# Editing a nanobody against a tail terminator protein

The nanobody covered a patch of helix and loop on a tail terminator from Alphaproteobacteria. The helices offered mostly small or nonpolar side chains and an arginine, while the neighbouring loops added glutamine, glycines and hydroxyl groups.

Target sequence: MPSTRERVLQAVADLLKTALPQAAHSRNEVKPQIIPAGGFVNVDDGDPGEPEVTLNPTTYIFSHEIPVEVAANGTRSLSAEARLDAMLQAIGTAVAADRTLGGLCDYLLVSAATTEPLTAEGAPVSRAALIGITAVYGTPDPLN

Starting nanobody: EVQLVESGGGLVQAGGSLRLSCVASGIPIENYLIAWYRQPPGNERDWVATIVRDYTTYADSVKGRFTVSRDNAKNTLYLQMNSLEPEDTATYYCWDFGNDIWGQGTLVTVSS

Predicted starting complex, target first:
Amino acid sequence: MPSTRERVLQAVADLLKTALPQAAHSRNEVKPQIIPAGGFVNVDDGDPGEPEVTLNPTTYIFSHEIPVEVAANGTRSLSAEARLDAMLQAIGTAVAADRTLGGLCDYLLVSAATTEPLTAEGAPVSRAALIGITAVYGTPDPLN
Amino acid sequence: EVQLVESGGGLVQAGGSLRLSCVASGIPIENYLIAWYRQPPGNERDWVATIVRDYTTYADSVKGRFTVSRDNAKNTLYLQMNSLEPEDTATYYCWDFGNDIWGQGTLVTVSS
Repeated sequence: MPSTRERVLQAVADLLKTALPQAAHSRNEVKPQIIPAGGFVNVDDGDPGEPEVTLNPTTYIFSHEIPVEVAANGTRSLSAEARLDAMLQAIGTAVAADRTLGGLCDYLLVSAATTEPLTAEGAPVSRAALIGITAVYGTPDPLN
Repeated sequence: EVQLVESGGGLVQAGGSLRLSCVASGIPIENYLIAWYRQPPGNERDWVATIVRDYTTYADSVKGRFTVSRDNAKNTLYLQMNSLEPEDTATYYCWDFGNDIWGQGTLVTVSS
């Protein structure tokens, strides 16, 4: 059975796959030189950080910051900015609909996106966003 | 080949209701990000609403008045438009994000 940390990371990745089924999904990867037509999503493991510890019983409470990279290309009908915005809105709606990952965590928070253009020789115009998903969860064993 | 065909547009009085359809072929709409856009006469296309799977989002200007729904058996999206205002007059399009395909549009005219 995977650790609580790993189960949370997998559930976040699964939530994103549900929100953006046309996108290419990856974990702990870099975005490709050419962004696929359905877009690109990458979930990094991120940093669980230092837990708060409560007693009776001992519980380690993490605010686990999970970076998510989202990218879209532009087309002749819509800009990369507009297409990226559509992807970000879909993610925001999916998180709002399931802030506990089916009870696996206490809640999810989503940061505002920071965006940047993607420039690569020979590649179509595209744009990427970095968002943070923070999962708050407790476990009696921080390594299990 | 992916195609989207809108229908259901027409002339309606302010305060009225209308339901638009977007019939898809070549894709199962259940797993696709599909959006409704509208283009008022002489203006640019404006985003109206998006659906992917069971998630829907709406532009502020239509929240509470417009509802998107889907019939997977008919591979069709619907846009239910209630409490229509003259400002809702536009050609309405559905759009498939992944393939960047638009329908031909259906004209909605709301008279005062």

Residues are numbered sequentially along each chain, not by an antibody scheme. All structures and outcomes here came from computation, and none was measured in an experiment.

The binder's CDR1 lay against the target's Q22, and CDR2 covered T18, A19, P21 and the helix carrying T93. CDR3 and the framework residue W102 reached the target's T75–L78 loop and R83. Each candidate was built on the incumbent, the best design so far, and replaced it only by outranking it.

## 1. F97M

The binder's F97, in CDR3, packed against the target's G38, R83 and M87, with a backbone hydrogen bond to R83. With methionine there, the candidate ranked lower and had no reliable pose. A flexible chain may fill this site less well than a broad, rigid ring.

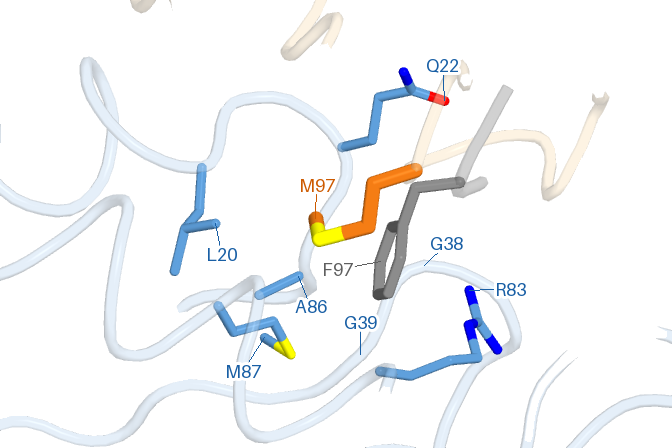
F97M near the target's G38, R83 and M87, with the old side chain gray, the new one orange and target residues blue. Only one of the repeated predictions is pictured each time, with dashes for its possible hydrogen bonds; the text counts only contacts that most of the models share.

## 2. D100E

D100, also in CDR3, hydrogen-bonded to the target's T75 and S77 and rested against T75. Lengthening it to glutamate made the modelled interface deteriorate, leaving the placement uncertain. The charge was unchanged, so the extra methylene probably carried the carboxylate beyond its best bonding position.

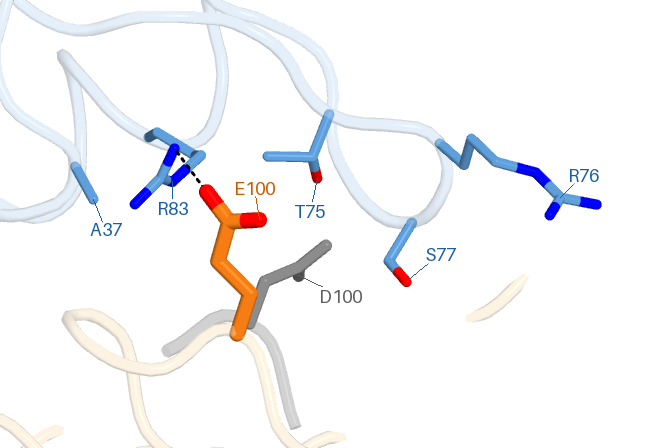
D100E beside the target's T75, R76 and S77.

## 3. Y32L/L33I

In CDR1, Y32 leaned on the target's Q22, and L33 made a backbone hydrogen bond to the same residue. The candidate was predicted to bind worse. No dependable pose emerged, and this pair alone could not show whether losing the ring or adding a branch near the backbone mattered more.

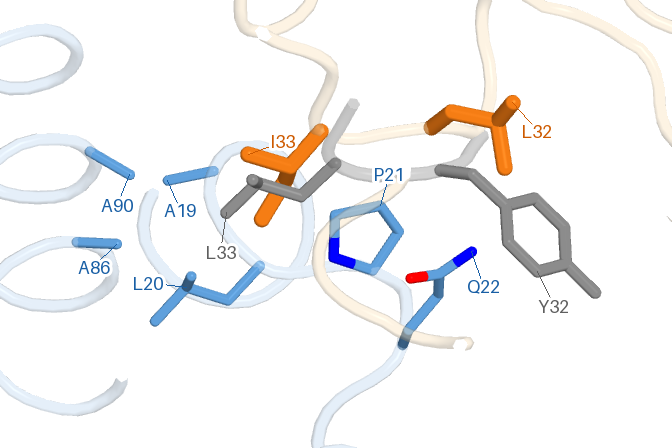
Y32L/L33I near the target's P21 and Q22.

## 4. D100Y

Tyrosine replaced the aspartate that bonded to the target's T75 and S77. This candidate came out behind in the prediction, without a settled pose. A bulky, neutral ring presumably could not reproduce the bonds of a short carboxylate.

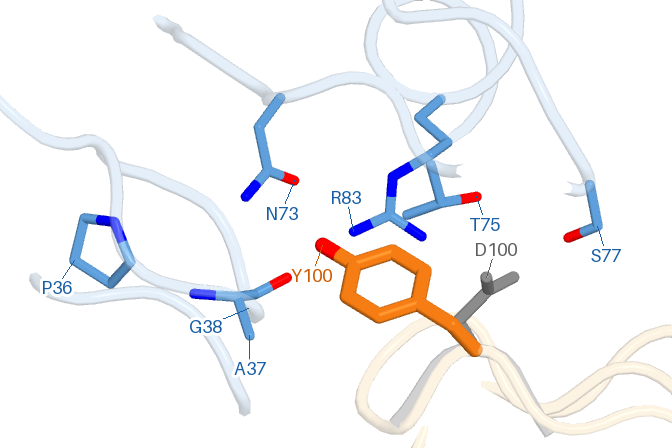
D100Y overlaid on the incumbent's pose, near the target's T75 and S77.

## 5. Y55N

Y55, in CDR2, spread across the target's T18, A19, T93, A94 and A97. With asparagine, the ranking stayed about the same, so the starting design remained the incumbent. N55 touched only T93, suggesting that the ring's wide coverage had contributed little overall.

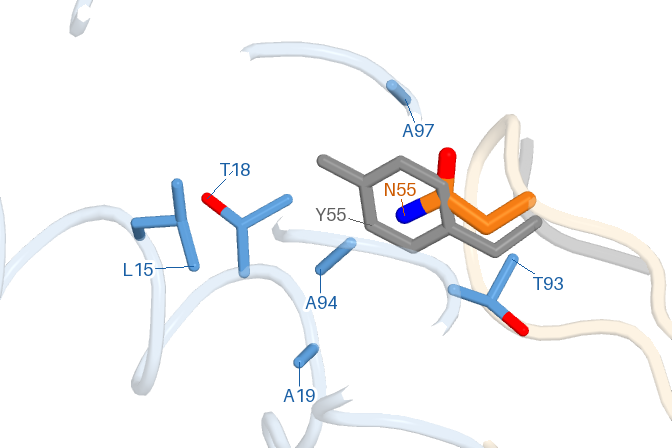
Y55N facing the target's T18, A19, T93, A94 and A97.

## 6. Y32L

This time the tyrosine resting on the target's Q22 became leucine on its own. The candidate ranked level with the incumbent and was not kept. L32 only grazed Q22, while the binder's G98 gained a backbone hydrogen bond to it. The ring appeared dispensable, which pointed to L33I, alone or in combination, as the problem in candidate 3.

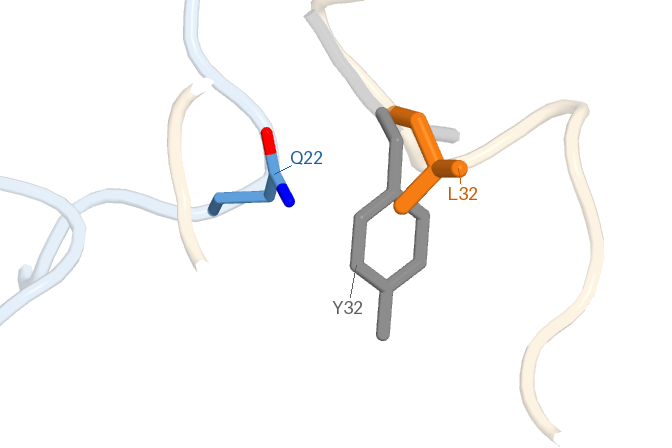
Y32L beside the target's Q22.

## 7. L33Q/D96S

Both L33, through a backbone bond, and D96 in CDR3 were hydrogen-bonded to the target's Q22. The pair of edits ranked worse and yielded no trustworthy pose. Making L33 polar or shortening D96 could have disturbed the loops around Q22, but the two effects could not be separated.

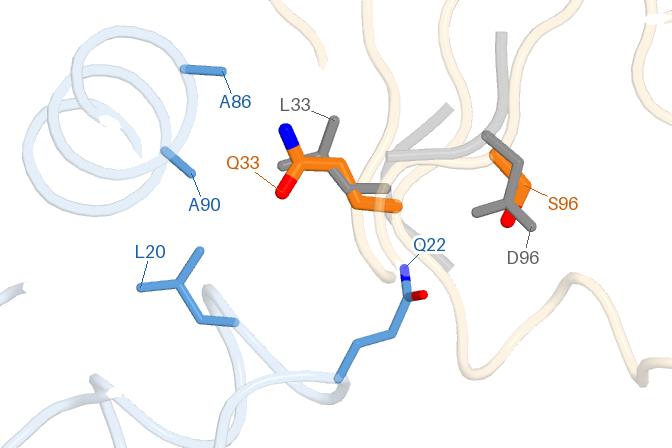
L33Q/D96S near the target's L20, Q22 and A86.

## 8. D96Y/F97L

These CDR3 neighbours had different partners on the target: D96 bonded to Q22, and F97 lay against G38, R83 and M87. The modelled interface deteriorated, and the binder's position became uncertain. Losing the F97 ring may have hurt, as with methionine, though the added bulk at 96 could also have contributed.

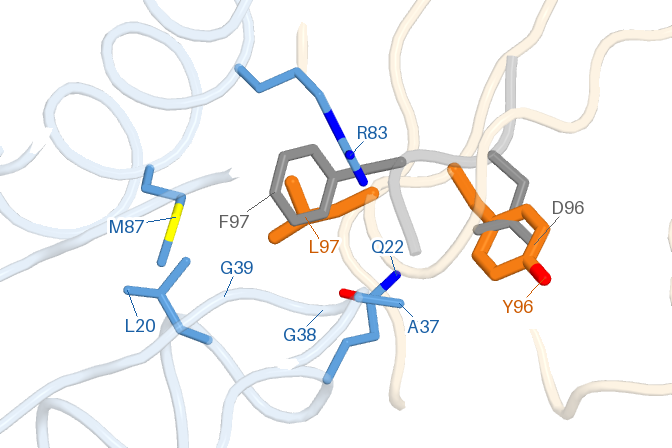
D96Y/F97L near the target's Q22, G38, R83 and M87.

## 9. G98S/D100N

G98, in CDR3, only brushed the target's Q22, A37 and G38, while D100 bonded to T75 and S77. The candidate ranked lower and lacked a reliable pose. Asparagine keeps the size of aspartate but not its charge, so weaker hydrogen bonds were a possible cause, although the serine's share was unknown.

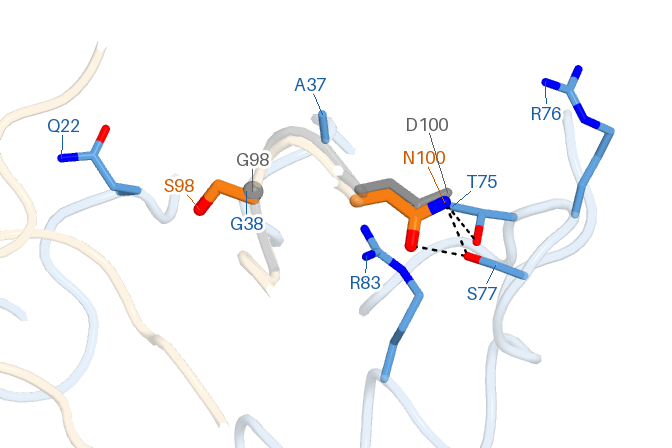
G98S/D100N near the target's Q22, G38, T75 and S77.

## 10. G98K

Lysine replaced the glycine that lay just within reach of the target's Q22, A37 and G38. The candidate was predicted to bind far better and became the incumbent.

K98 packed against all three residues. Elsewhere, the binder's N31 gained contact with the target's P21, and L33 with A86, while the hydrogen bonds from L33 and D96 to Q22 disappeared. Lysine's long hydrocarbon stem probably covered surface that glycine had left open. No salt bridge appeared, so packing was a likelier explanation than charge.

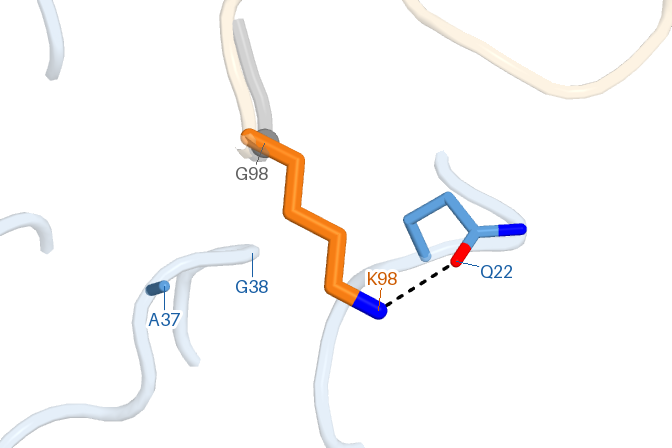
G98K beside the target's Q22, A37 and G38.

## 11. F97N/D100Y

With K98 in place, these edits changed the ring lying on the target's G38, R83 and M87 and the carboxylate bonded to T75 and S77. The candidate ranked far lower, with no credible pose. D100Y had already been unfavorable alone, and a small polar residue at 97 probably gave up packing as well.

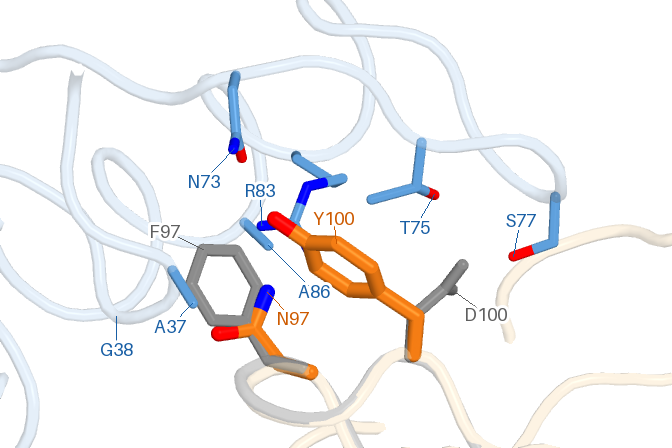
F97N/D100Y overlaid on the incumbent's pose, near the target's G38, T75, S77 and R83.

## 12. F97E/D100S

Glutamate replaced the ring beside the target's R83 and M87, and serine replaced the aspartate at T75 and S77. The result came out far behind in the prediction and could not be placed with confidence. An acid near R83 might seem attractive, but any such benefit apparently did not offset the combined loss of ring and aspartate.

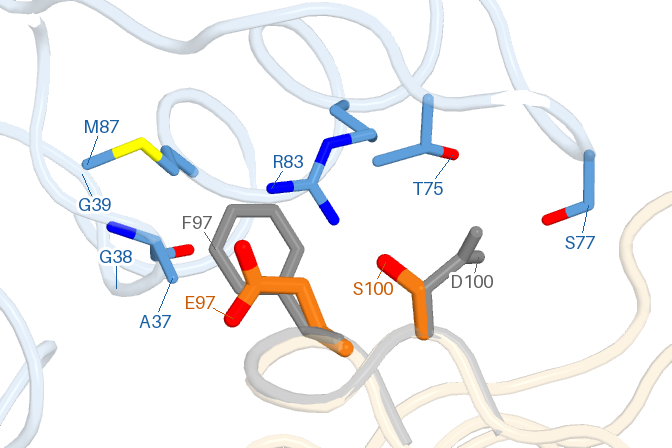
F97E/D100S overlaid on the incumbent's pose, near the target's T75, S77, R83 and M87.

## 13. R53Y/F97Y

In the incumbent, R53 of CDR2 rested on the target's P21, and F97 still occupied the site formed by G38, R83 and M87. The double tyrosine candidate ranked far worse, with no dependable pose. The site at 97 may have had no room or partner for a hydroxyl, but R53Y could also have been responsible.

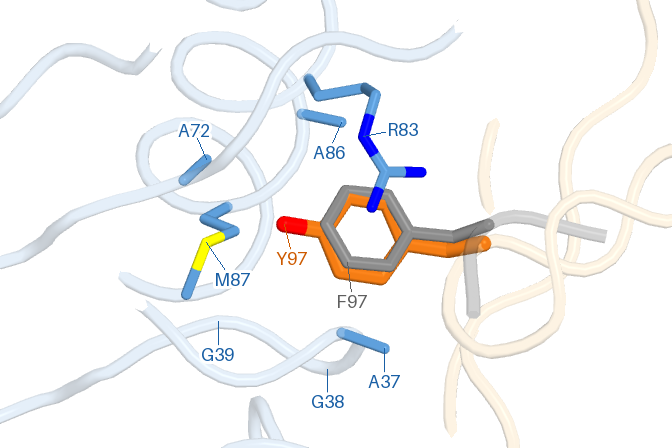
The F97Y edit near the target's G38, R83 and M87.

## 14. R53N/Y55L

Both edits fell in CDR2, where R53 touched the target's P21 and Y55 spanned T18, A19, T93, A94 and A97. The modelled interface improved, and both were carried forward alongside K98.

N53 hydrogen-bonded to the backbone of the target's T18, and L55 packed on T93 and A94. The binder's N31 gained a backbone bond to Q22, and F97 reached the target's A86, which L33 no longer touched. Smaller side chains may have let CDR2 settle more comfortably on the helices, though neither edit was tested alone.

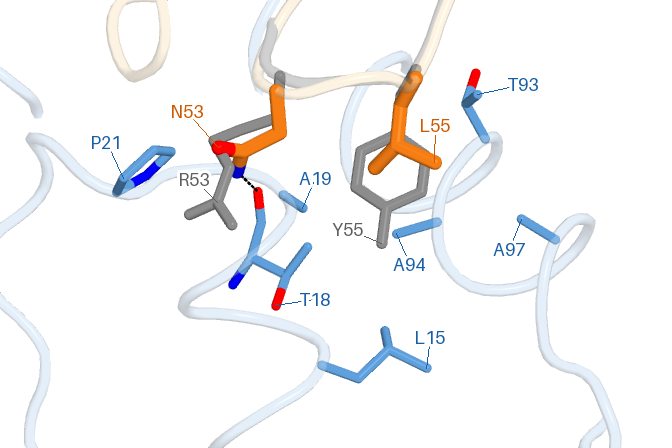
R53N/Y55L near the target's T18, P21, T93 and A94.

## 15. Y32H

Histidine replaced the tyrosine lying against the target's Q22. The prediction was essentially unchanged, and the incumbent stayed. H32 kept the contact, and the binder's N31 picked up a further hydrogen bond to Q22. As with leucine, position 32 seemed tolerant of a smaller side chain.

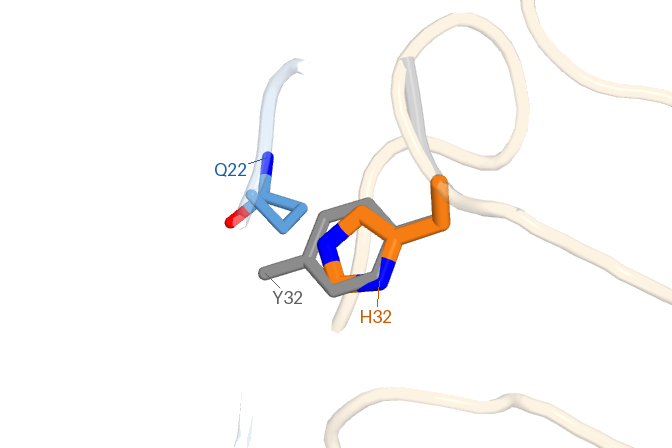
Y32H beside the target's Q22.

## 16. I29V/Y32N

In CDR1, I29 had no steady contact with the target, while Y32 still leaned on Q22. This candidate ranked higher and became the incumbent.

V29 also stayed off the target, and N32 only skimmed P21 and Q22. The binder's F97 gained packing on Q22, but N31 lost its backbone bond to Q22, V52 its contact with A19, and N53 its bond to T18. These contacts did not readily explain the gain, and neither edit could be credited alone.

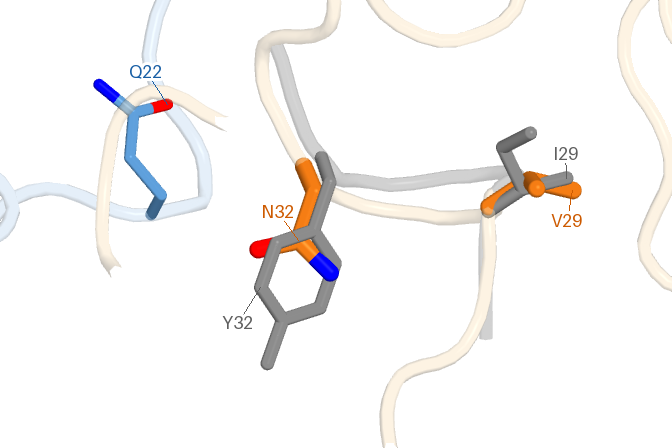
I29V/Y32N with the target's Q22.

## 17. N53L/F97N

N53 now made only glancing contact with the target's P21, whereas F97 packed on Q22, G38, R83 and M87 and kept its backbone bond to R83. The candidate was predicted to bind far worse and had no settled pose. Given those contacts, removing the ring was the likelier cause, although N53L was not isolated.

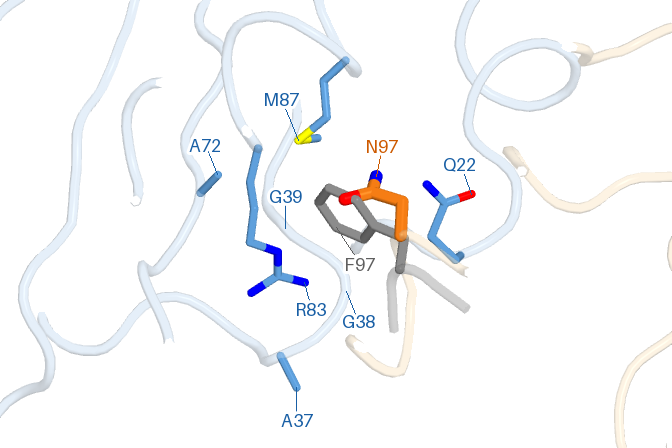
The F97N edit near the target's Q22, G38, R83 and M87.

## 18. L55A/D100E

L55 lay against the target's T18, T93 and A94, and D100 still bonded to T75 and S77. The candidate came out far behind in the prediction, again without a reliable pose. D100E had been unfavorable alone, and trimming L55 may have cost some helix packing too.

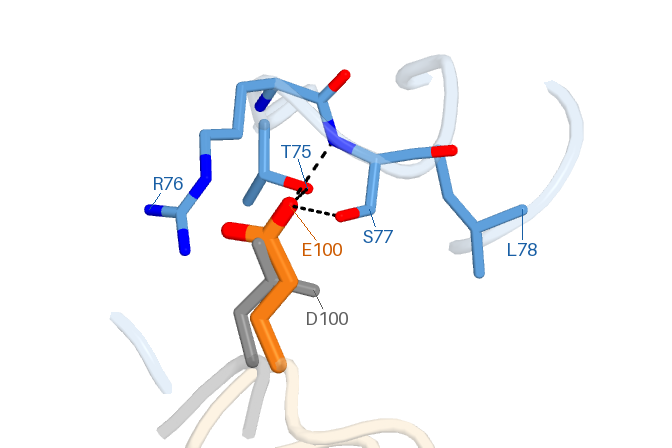
The D100E edit near the target's T75, S77 and L78.

## The resulting design

Candidate 16 was the best overall, carrying I29V/Y32N/R53N/Y55L/G98K. It ranked far higher than the starting nanobody, and its interface was predicted with confidence.

Final nanobody: EVQLVESGGGLVQAGGSLRLSCVASGIPVENNLIAWYRQPPGNERDWVATIVNDLTTYADSVKGRFTVSRDNAKNTLYLQMNSLEPEDTATYYCWDFKNDIWGQGTLVTVSS

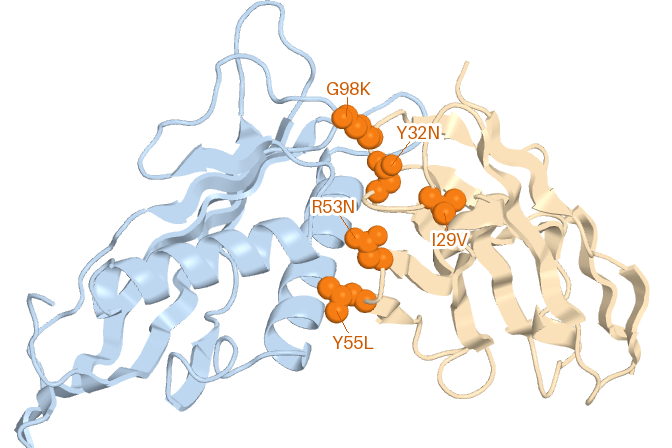
The whole final complex, with the target pale blue, the binder pale orange and the side chains that differ from the start as orange spheres.

## What this target wants from a binder

The predictions favored an interface centred on CDR3: phenylalanine at 97 against the target's Q22, G38, R83 and M87, a short carboxylate at 100 for T75 and S77, and lysine's long stem at 98 across Q22, A37 and G38. The binder's W95 packed on the target's L78 and R83, while W102 lay on L78 and bonded to S77. Neither tryptophan was varied.

Around that core, the binder's N31 and V52 covered the target's P21, T57 bonded to T93, and L55 packed on T18, T93 and A94. Large side chains appeared unnecessary at binder positions 32, 53 and 55, where smaller ones were favored as parts of paired edits.

The predictions argued most clearly against replacing F97 or D100, since every candidate that changed either ranked lower, even with the conservative F97M or D100E alone. Edits at L33 and D96 also appeared only in lower-ranked candidates, but always in pairs, so that warning was less certain.